User: The target is a VOC domain-containing protein from Pseudomonadota.

Target sequence: MRFTVDRLDHIVLTVRDRIVSASWYQRVLGMDIEEYGRNNRVALSFGGQKINLRPENAEGWETAEGASAGTSDLCFTTAIPSADVIRHLEACGVAVIEGPVARLGALGPITSVYCRDPDGNLIELASYKG

Starting minibinder: DIIRLLLRMLQLFDEARKRYGSPEERARAMASILERAVGRVSDPEEIARVFRAALAYVRSSYADPELVEAFRRRAEELERRQ

Modelled complex:
Amino acid sequence: MRFTVDRLDHIVLTVRDRIVSASWYQRVLGMDIEEYGRNNRVALSFGGQKINLRPENAEGWETAEGASAGTSDLCFTTAIPSADVIRHLEACGVAVIEGPVARLGALGPITSVYCRDPDGNLIELASYKG
Amino acid sequence: DIIRLLLRMLQLFDEARKRYGSPEERARAMASILERAVGRVSDPEEIARVFRAALAYVRSSYADPELVEAFRRRAEELERRQ
């Protein structure tokens, strides 16, 4: 048997403020906010995947050794054409850092638009449909 | 609870931003929303949390520096009166 993995199930994103991040991702990226557990943990769900929002100073929650807010560089795919992504970001009051630009995604050519989340993480919004 | 109150307040900020055209009108509306949210809590730690979330969200989530500064000024004045 050859060992393999299928796909990324979830990540843990270190954030300065879970409520600020959750609100931003819901408004800007259309994710759903989930509250979980007795510790009032907050997660974001989208596309059969999840982002767990870990407060920067959380105790008892093991994570990456170098974790701090603003250190992530994430690409999300969308069926929305890049021109409409740009219009959506403008409507949300979010600055477009770069784009539309041609890039290569995991499945081939993409058109990408970049912005930053509340902690300064780099967010790439990639369209395979241009 | 406090989490739901915070999420609702920030949703109302986003709605006010879309409804009003000038940064000053937007900031005034958002400060009014903040004041109402503060009025729904009495614990000093929760009050501080409401101000922290509001200031952090506006500073980190909106591109318009005029809106950000106008809101910051109004929010900090309100906080001093608490």

Advisor: Every structure and outcome discussed here is computed, and none comes from a measurement.

User: The first mutant changes the binder with Leu7→Arg and Arg17→Trp, both in helix 1. Leu7 rests on the target's Ile19 and Ile33, while Arg17 touches target Cys92 and hydrogen-bonds to the backbone of Ala91. What happens?

Advisor: Predicted binding is greatly reduced, so the starting design remains the template, the best design so far. Arg7 keeps target Ile33 and forms a salt bridge with Glu35, but leaves Ile19. Trp17 lies along target Ala91, Cys92 and Gly93 without the hydrogen bond. Putting a charge on a hydrophobic patch may be costly, though neither swap is tested alone.

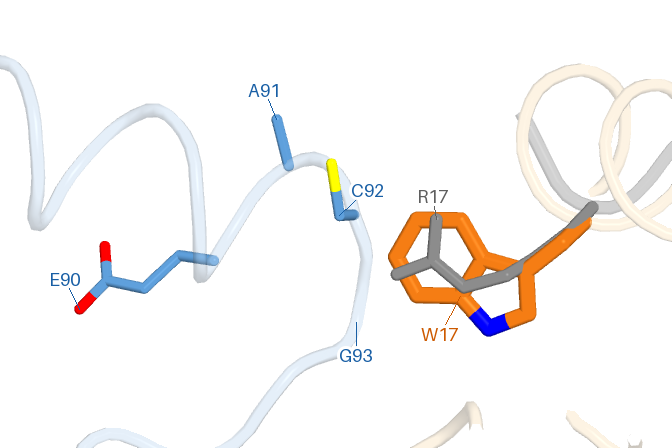
Arg17→Trp near target Glu90, Ala91, Cys92 and Gly93, with the old side chain gray, the new one orange and target residues blue. These views use one predicted model apiece and draw its polar contacts as dashes; only those that persist from model to model count as bonds in the text.

User: What about Ser60→Thr, in helix 3? The serine sits against target Pro118.

Advisor: This improves predicted binding, and Thr60 enters the template. It still meets Pro118. The backbone of binder Ser61 gains a hydrogen bond to target Arg27, while binder Ile3 loses touch with target Asn40. The added methyl group may settle this end of the helix in a better position.

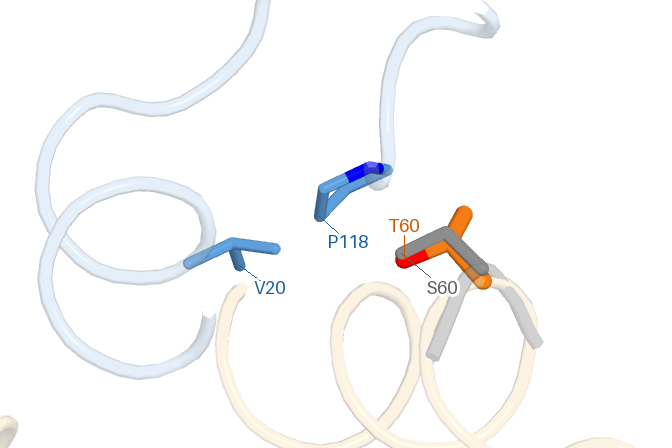
Ser60→Thr beside target Val20 and Pro118.

User: Next door, Ser61 now bonds to target Arg27 through its backbone. How does Ser61→Met fare?

Advisor: Predicted binding is sharply reduced. The mutant cannot be placed reliably on the target, so its contacts offer no explanation. A longer side chain may be hard to fit without disturbing the backbone.

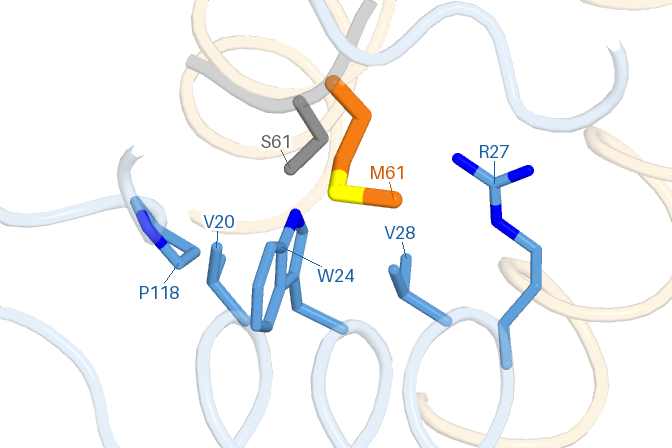
Ser61→Met among target Trp24, Arg27, Val28 and Pro118.

User: Binder Arg49, in helix 3, forms a salt bridge with target Asp17. What does Arg49→Val do?

Advisor: It reduces predicted binding. Val49 finds no lasting partner, and binder Leu10 slips away from target Ile19. A short, neutral side chain cannot replace the charge pair, which probably accounts for some of the loss.

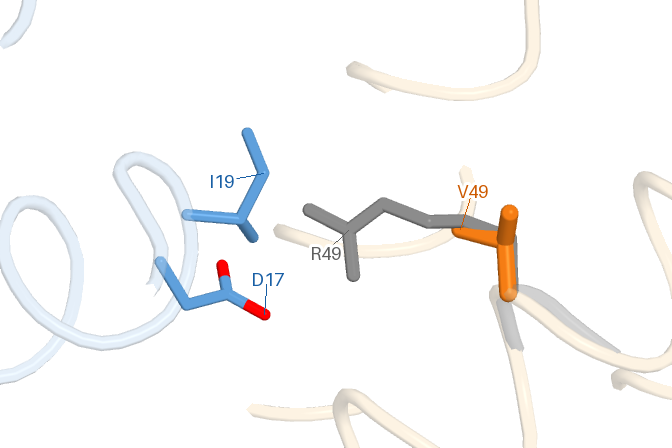
Arg49→Val with target Asp17 and Ile19.

User: Consider Leu7→Phe with Arg17→Phe. In the template, Leu7 contacts target Ile19 and Ile33, and Arg17 bonds to the backbone of target Ala91.

Advisor: Predicted binding is improved, and both phenylalanines join Thr60 in the template. Phe7 keeps both isoleucines and also reaches target Ala22. Phe17 gives up the hydrogen bond and lies against target Cys92 and Gly93. The rings plausibly cover these uncharged surfaces more fully, but the gain belongs to the pair.

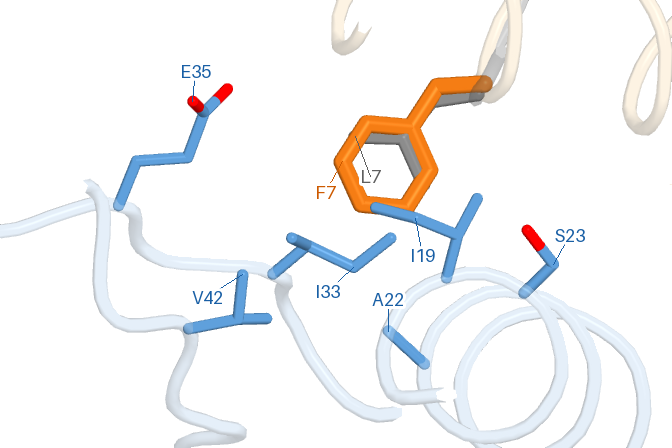
Leu7→Phe facing target Ile19, Ala22, Ile33 and their neighbours.

User: And Phe17→Met with Ser61→Tyr? Phe17 covers target Cys92 and Gly93, and Ser61 has its backbone bond to target Arg27.

Advisor: The pair reduces predicted binding by a wide margin. No dependable bound arrangement emerges, so the contacts cannot show which swap does the damage.

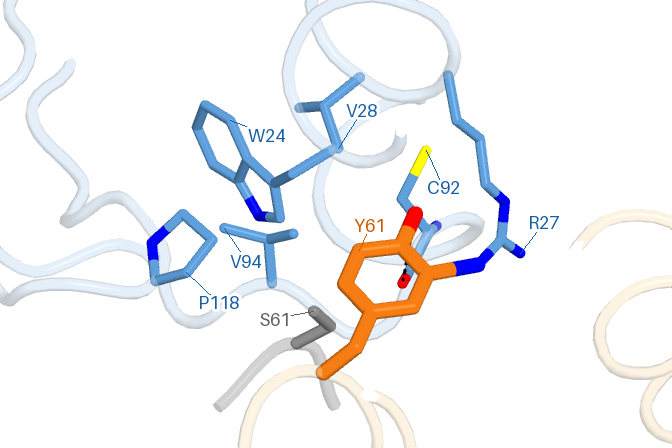
Ser61→Tyr near target Trp24, Arg27, Val28, Cys92 and Val94.

User: With those same template contacts at stake, what comes of Phe17→Tyr and Ser61→Arg?

Advisor: Again, predicted binding is greatly reduced, and the binder's placement is uncertain. Arg61 would bring a positive charge near target Arg27, but repulsion is only a guess, and the new hydroxyl on Tyr17 could also matter.

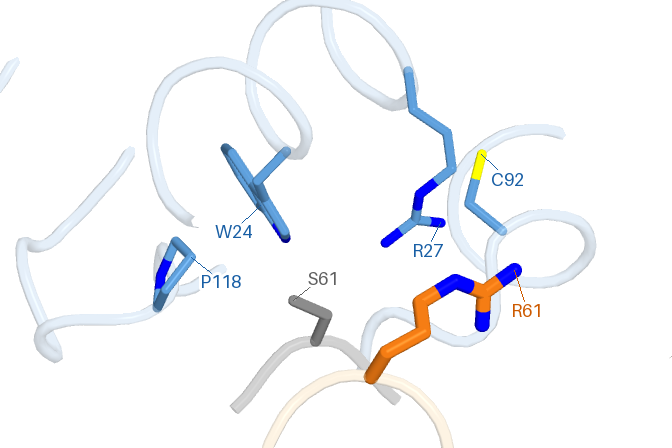
Ser61→Arg with target Trp24, Arg27, Cys92 and Pro118.

User: Suppose the only swap is Phe17→Asn, replacing the ring that lies on target Cys92 and Gly93.

Advisor: That alone brings a large reduction in predicted binding. Asn17 merely grazes the same residues. A small polar amide apparently cannot substitute for a broad, flat ring where the target's helix runs into a loop.

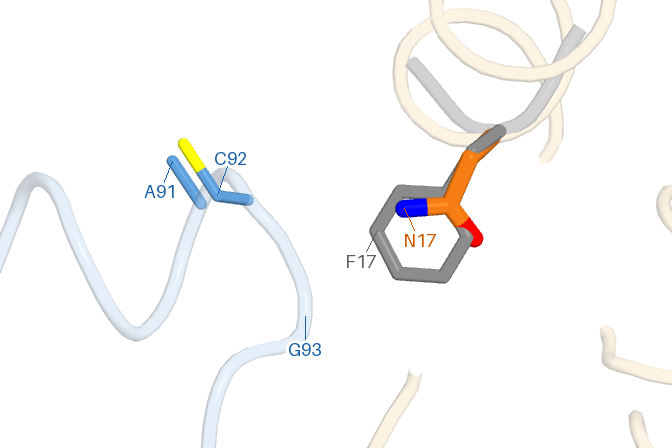
Phe17→Asn beside target Ala91, Cys92 and Gly93.

User: Binder Leu10, in helix 1, leans on target Ile19 and Ser23. How about Leu10→His?

Advisor: Predicted binding is reduced. His10 keeps those partners, adds target Val20 and hydrogen-bonds to Ser23, while binder Arg49 ends up near the like-charged target Arg18. The new bond may not repay the cost of burying a polar ring beside hydrophobic side chains. Leu10 stays.

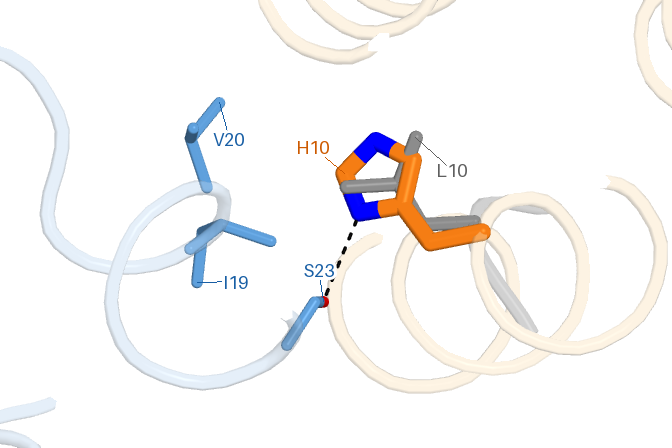
Leu10→His against target Ile19, Val20 and Ser23.

User: One helical turn along, binder Asp14 touches target Arg27 and forms a salt bridge with it. Does Asp14→Glu make a difference?

Advisor: Predicted binding is essentially unchanged, and the template keeps Asp14. Glu14 still touches Arg27 but lacks the salt bridge, and binder Tyr62 now rests on that arginine too. Either the bridge contributes little or the new contact offsets its loss.

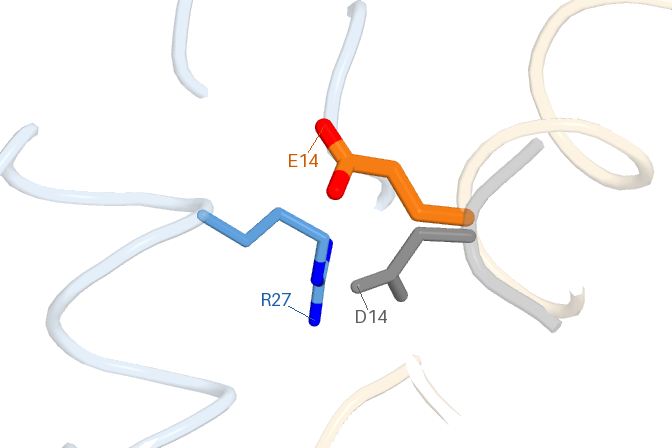
Asp14→Glu next to target Arg27.

User: What does Phe17→Met do by itself, at the contact with target Cys92 and Gly93?

Advisor: It leaves predicted binding reduced, though less severely than asparagine does. Met17 makes no persistent contact with the target. Being hydrophobic seems insufficient here, and the ring's rigid shape probably matters. The larger loss when Ser61→Tyr accompanies this swap suggests that Tyr61 adds harm of its own.

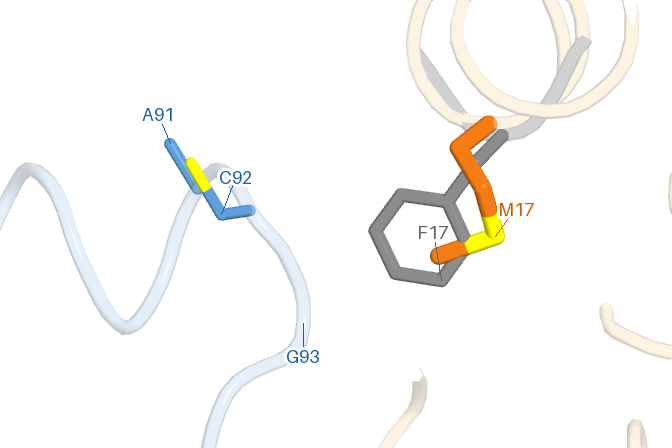
Phe17→Met near target Ala91, Cys92 and Gly93.

User: Another mutant combines Ile3→Asn, Phe17→Leu and Tyr62→Arg. Ile3, in helix 1, contacts target Ile19 and Asn40, and Phe17 covers target Cys92 and Gly93. Tyr62, in a loop, just brushes target Arg27, Cys92 and Gly93.

Advisor: Predicted binding is heavily reduced, with no trustworthy model of the complex. The swaps remove a hydrophobic side chain and both rings while adding positive charge near target Arg27. Any of these could contribute.

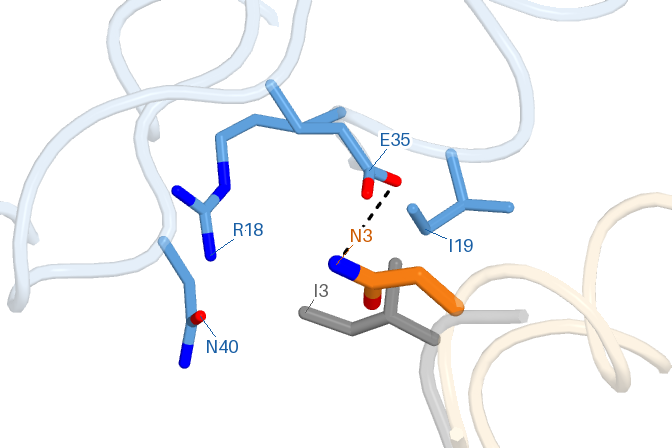
Ile3→Asn with target Arg18, Ile19, Glu35 and Asn40.

User: Now take Asp14→Gly, Ala53→Val and Ala63→Ser. Asp14 pairs with target Arg27, and Ala53, in helix 3, skims target Asp17 and Val20. Ala63, in the loop, touches target Ala95 and shares a backbone-to-backbone hydrogen bond with Gly93.

Advisor: Together they improve predicted binding, and all three pass into the template. Ser63 keeps the alanine's contacts and adds a side-chain hydrogen bond to the backbone of target Gly93. Val53 remains a light contact, now also with target Ile19, and Gly14 gives up the salt bridge. Elsewhere, binder Phe7 reaches target Glu35, binder Phe17 reaches target Ala91, and binder Arg49 sits near target Arg18. The serine's bond is a plausible contributor, as is a closer fit of helix 1, but no swap is isolated.

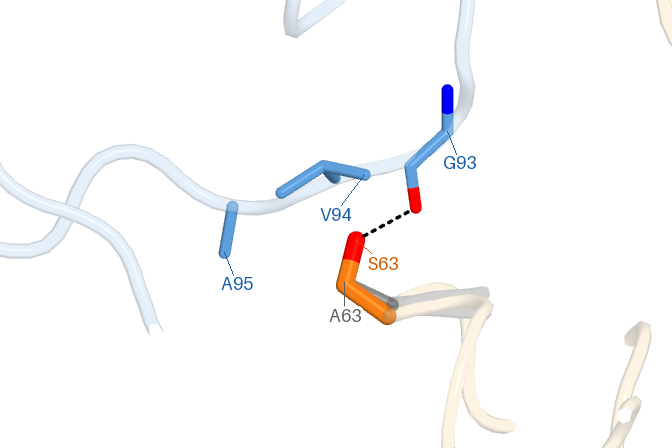
Ala63→Ser along target Gly93, Val94 and Ala95.

User: In this template, Arg49 lies near the positive target Arg18, and Tyr62 rests on target Arg27. What follows from Arg49→Trp with Tyr62→Trp?

Advisor: A steep reduction in predicted binding. The mutant has no well-defined position on the target, so the cause is unclear. One or both bulky indoles may fit poorly, outweighing any relief from charge repulsion.

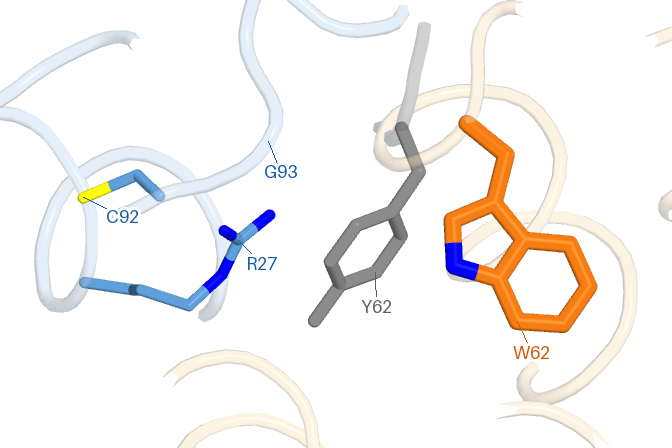
Tyr62→Trp near target Arg27, Cys92 and Gly93, with the mutant overlaid on the template's pose.

User: What about Phe7→Arg with Val53→Ala? Phe7 contacts target Ile19, Ala22, Ile33, Glu35 and Val42, while Val53 only brushes target Asp17, Ile19 and Val20.

Advisor: Predicted binding is greatly reduced. Arg7 keeps target Ile33 and forms a salt bridge with Glu35, but abandons Ile19, Ala22 and Val42. Ala53 grazes only target Val20, and binder Ile3 loses target Asn40. Binder Arg49 moves away from target Arg18 and pairs with Asp17. The lost hydrophobic cover likely outweighs these favorable charge pairs, although the return to Ala53 may share the blame.

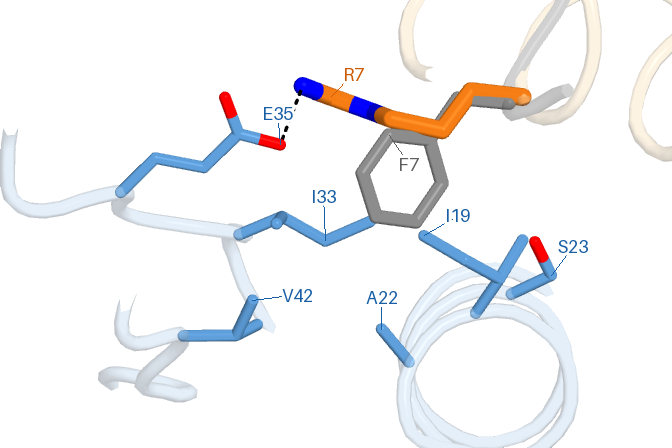
Phe7→Arg among target Ile19, Ala22, Ile33, Glu35 and Val42.

User: Binder Ser61 still holds target Arg27 through its backbone. How does Ser61→Phe turn out?

Advisor: Here predicted binding is reduced. Phe61 nestles against target Trp24, Arg27, Val28, Cys92 and Val94, but its backbone bond disappears. Binder Tyr57 loses both target Trp24 and its hydrogen bond to Arg27, and binder Phe7 loses target Val42. Arg27 instead engages the binder's Glu15 and the backbone of Gln11. The ring seems to gain its contacts by disrupting a better arrangement, consistent with the poor showing of the other large residues tried here.

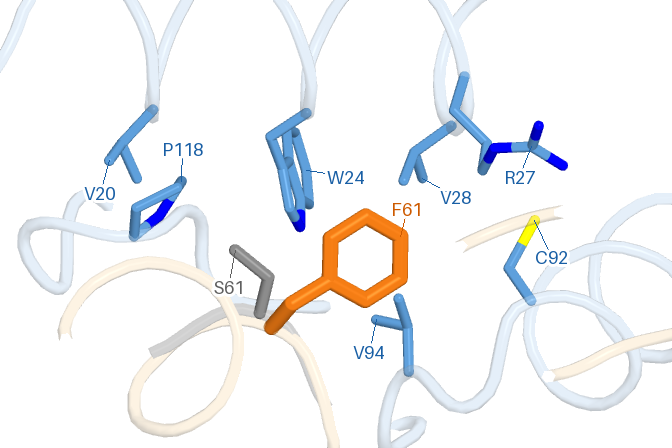
Ser61→Phe amid target Trp24, Arg27, Val28, Cys92 and Val94.

User: Binder Tyr57, in helix 3, lies on target Val20, Ser23 and Trp24 and hydrogen-bonds to Arg27. What is the effect of Tyr57→Trp?

Advisor: The swap reduces predicted binding, so Tyr57 stays. Trp57 touches the same residues but makes no hydrogen bond to target Arg27, and binder Ser61 loses its bond to that arginine as well. Binder Ile3 and Phe7 part from target Asn40 and Glu35, respectively. The tyrosine's hydroxyl probably helps hold Arg27 in place, a role the larger indole does not fill.

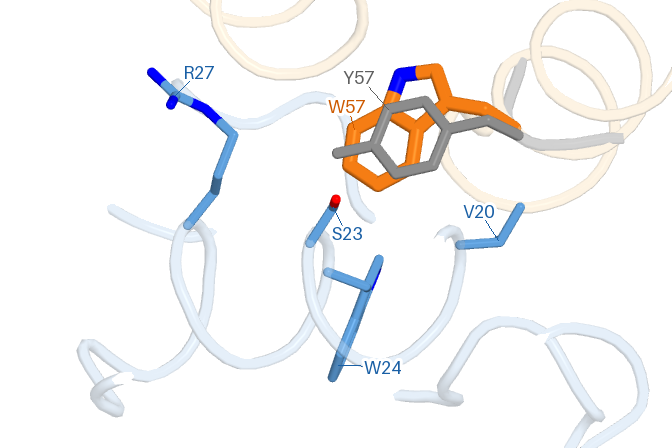
Tyr57→Trp against target Val20, Ser23, Trp24 and Arg27.

User: Which design comes out best overall?

Advisor: The template carrying Leu7→Phe, Asp14→Gly, Arg17→Phe, Ala53→Val, Ser60→Thr and Ala63→Ser. Its predicted binding is greatly improved over the start, and its interface is modelled with confidence.

Final sequence: DIIRLLFRMLQLFGEAFKRYGSPEERARAMASILERAVGRVSDPEEIARVFRVALAYVRTSYSDPELVEAFRRRAEELERRQ

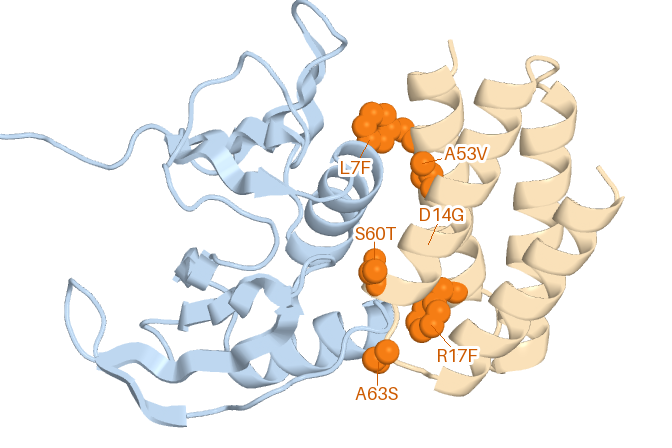
The whole final complex, with the target pale blue, the binder pale orange and the side chains that differ from the start as orange spheres.

User: So what does this target want from a binder?

Advisor: The predictions favor hydrophobic cover around target Ile19, supplied by the binder's Ile3, Leu6, Phe7 and Leu10, with Phe7 extending to target Ala22, Ile33 and Val42. Further along helix 1, they favor a flat phenylalanine ring at position 17 over target Ala91, Cys92 and Gly93.

On the binder's helix 3 and the following loop, they favor precise fit over bulk. Tyr57 lies on the target's helix and, along with the backbone of a small Ser61, hydrogen-bonds to target Arg27. Thr60 meets target Pro118, and Ser63 bonds to the backbone of target Gly93, though its benefit is seen only alongside other swaps. Arginine does better than valine at binder position 49, whereas the salt bridge from position 14 appears dispensable.

The predictions argue against large residues at binder position 61, histidine at 10, asparagine or methionine at 17, tryptophan at 57 and probably arginine at 7. An extra salt bridge or hydrogen bond is not expected to help if it puts a polar group on the hydrophobic patch, nor is extra packing that breaks the existing hydrogen bonds to target Arg27.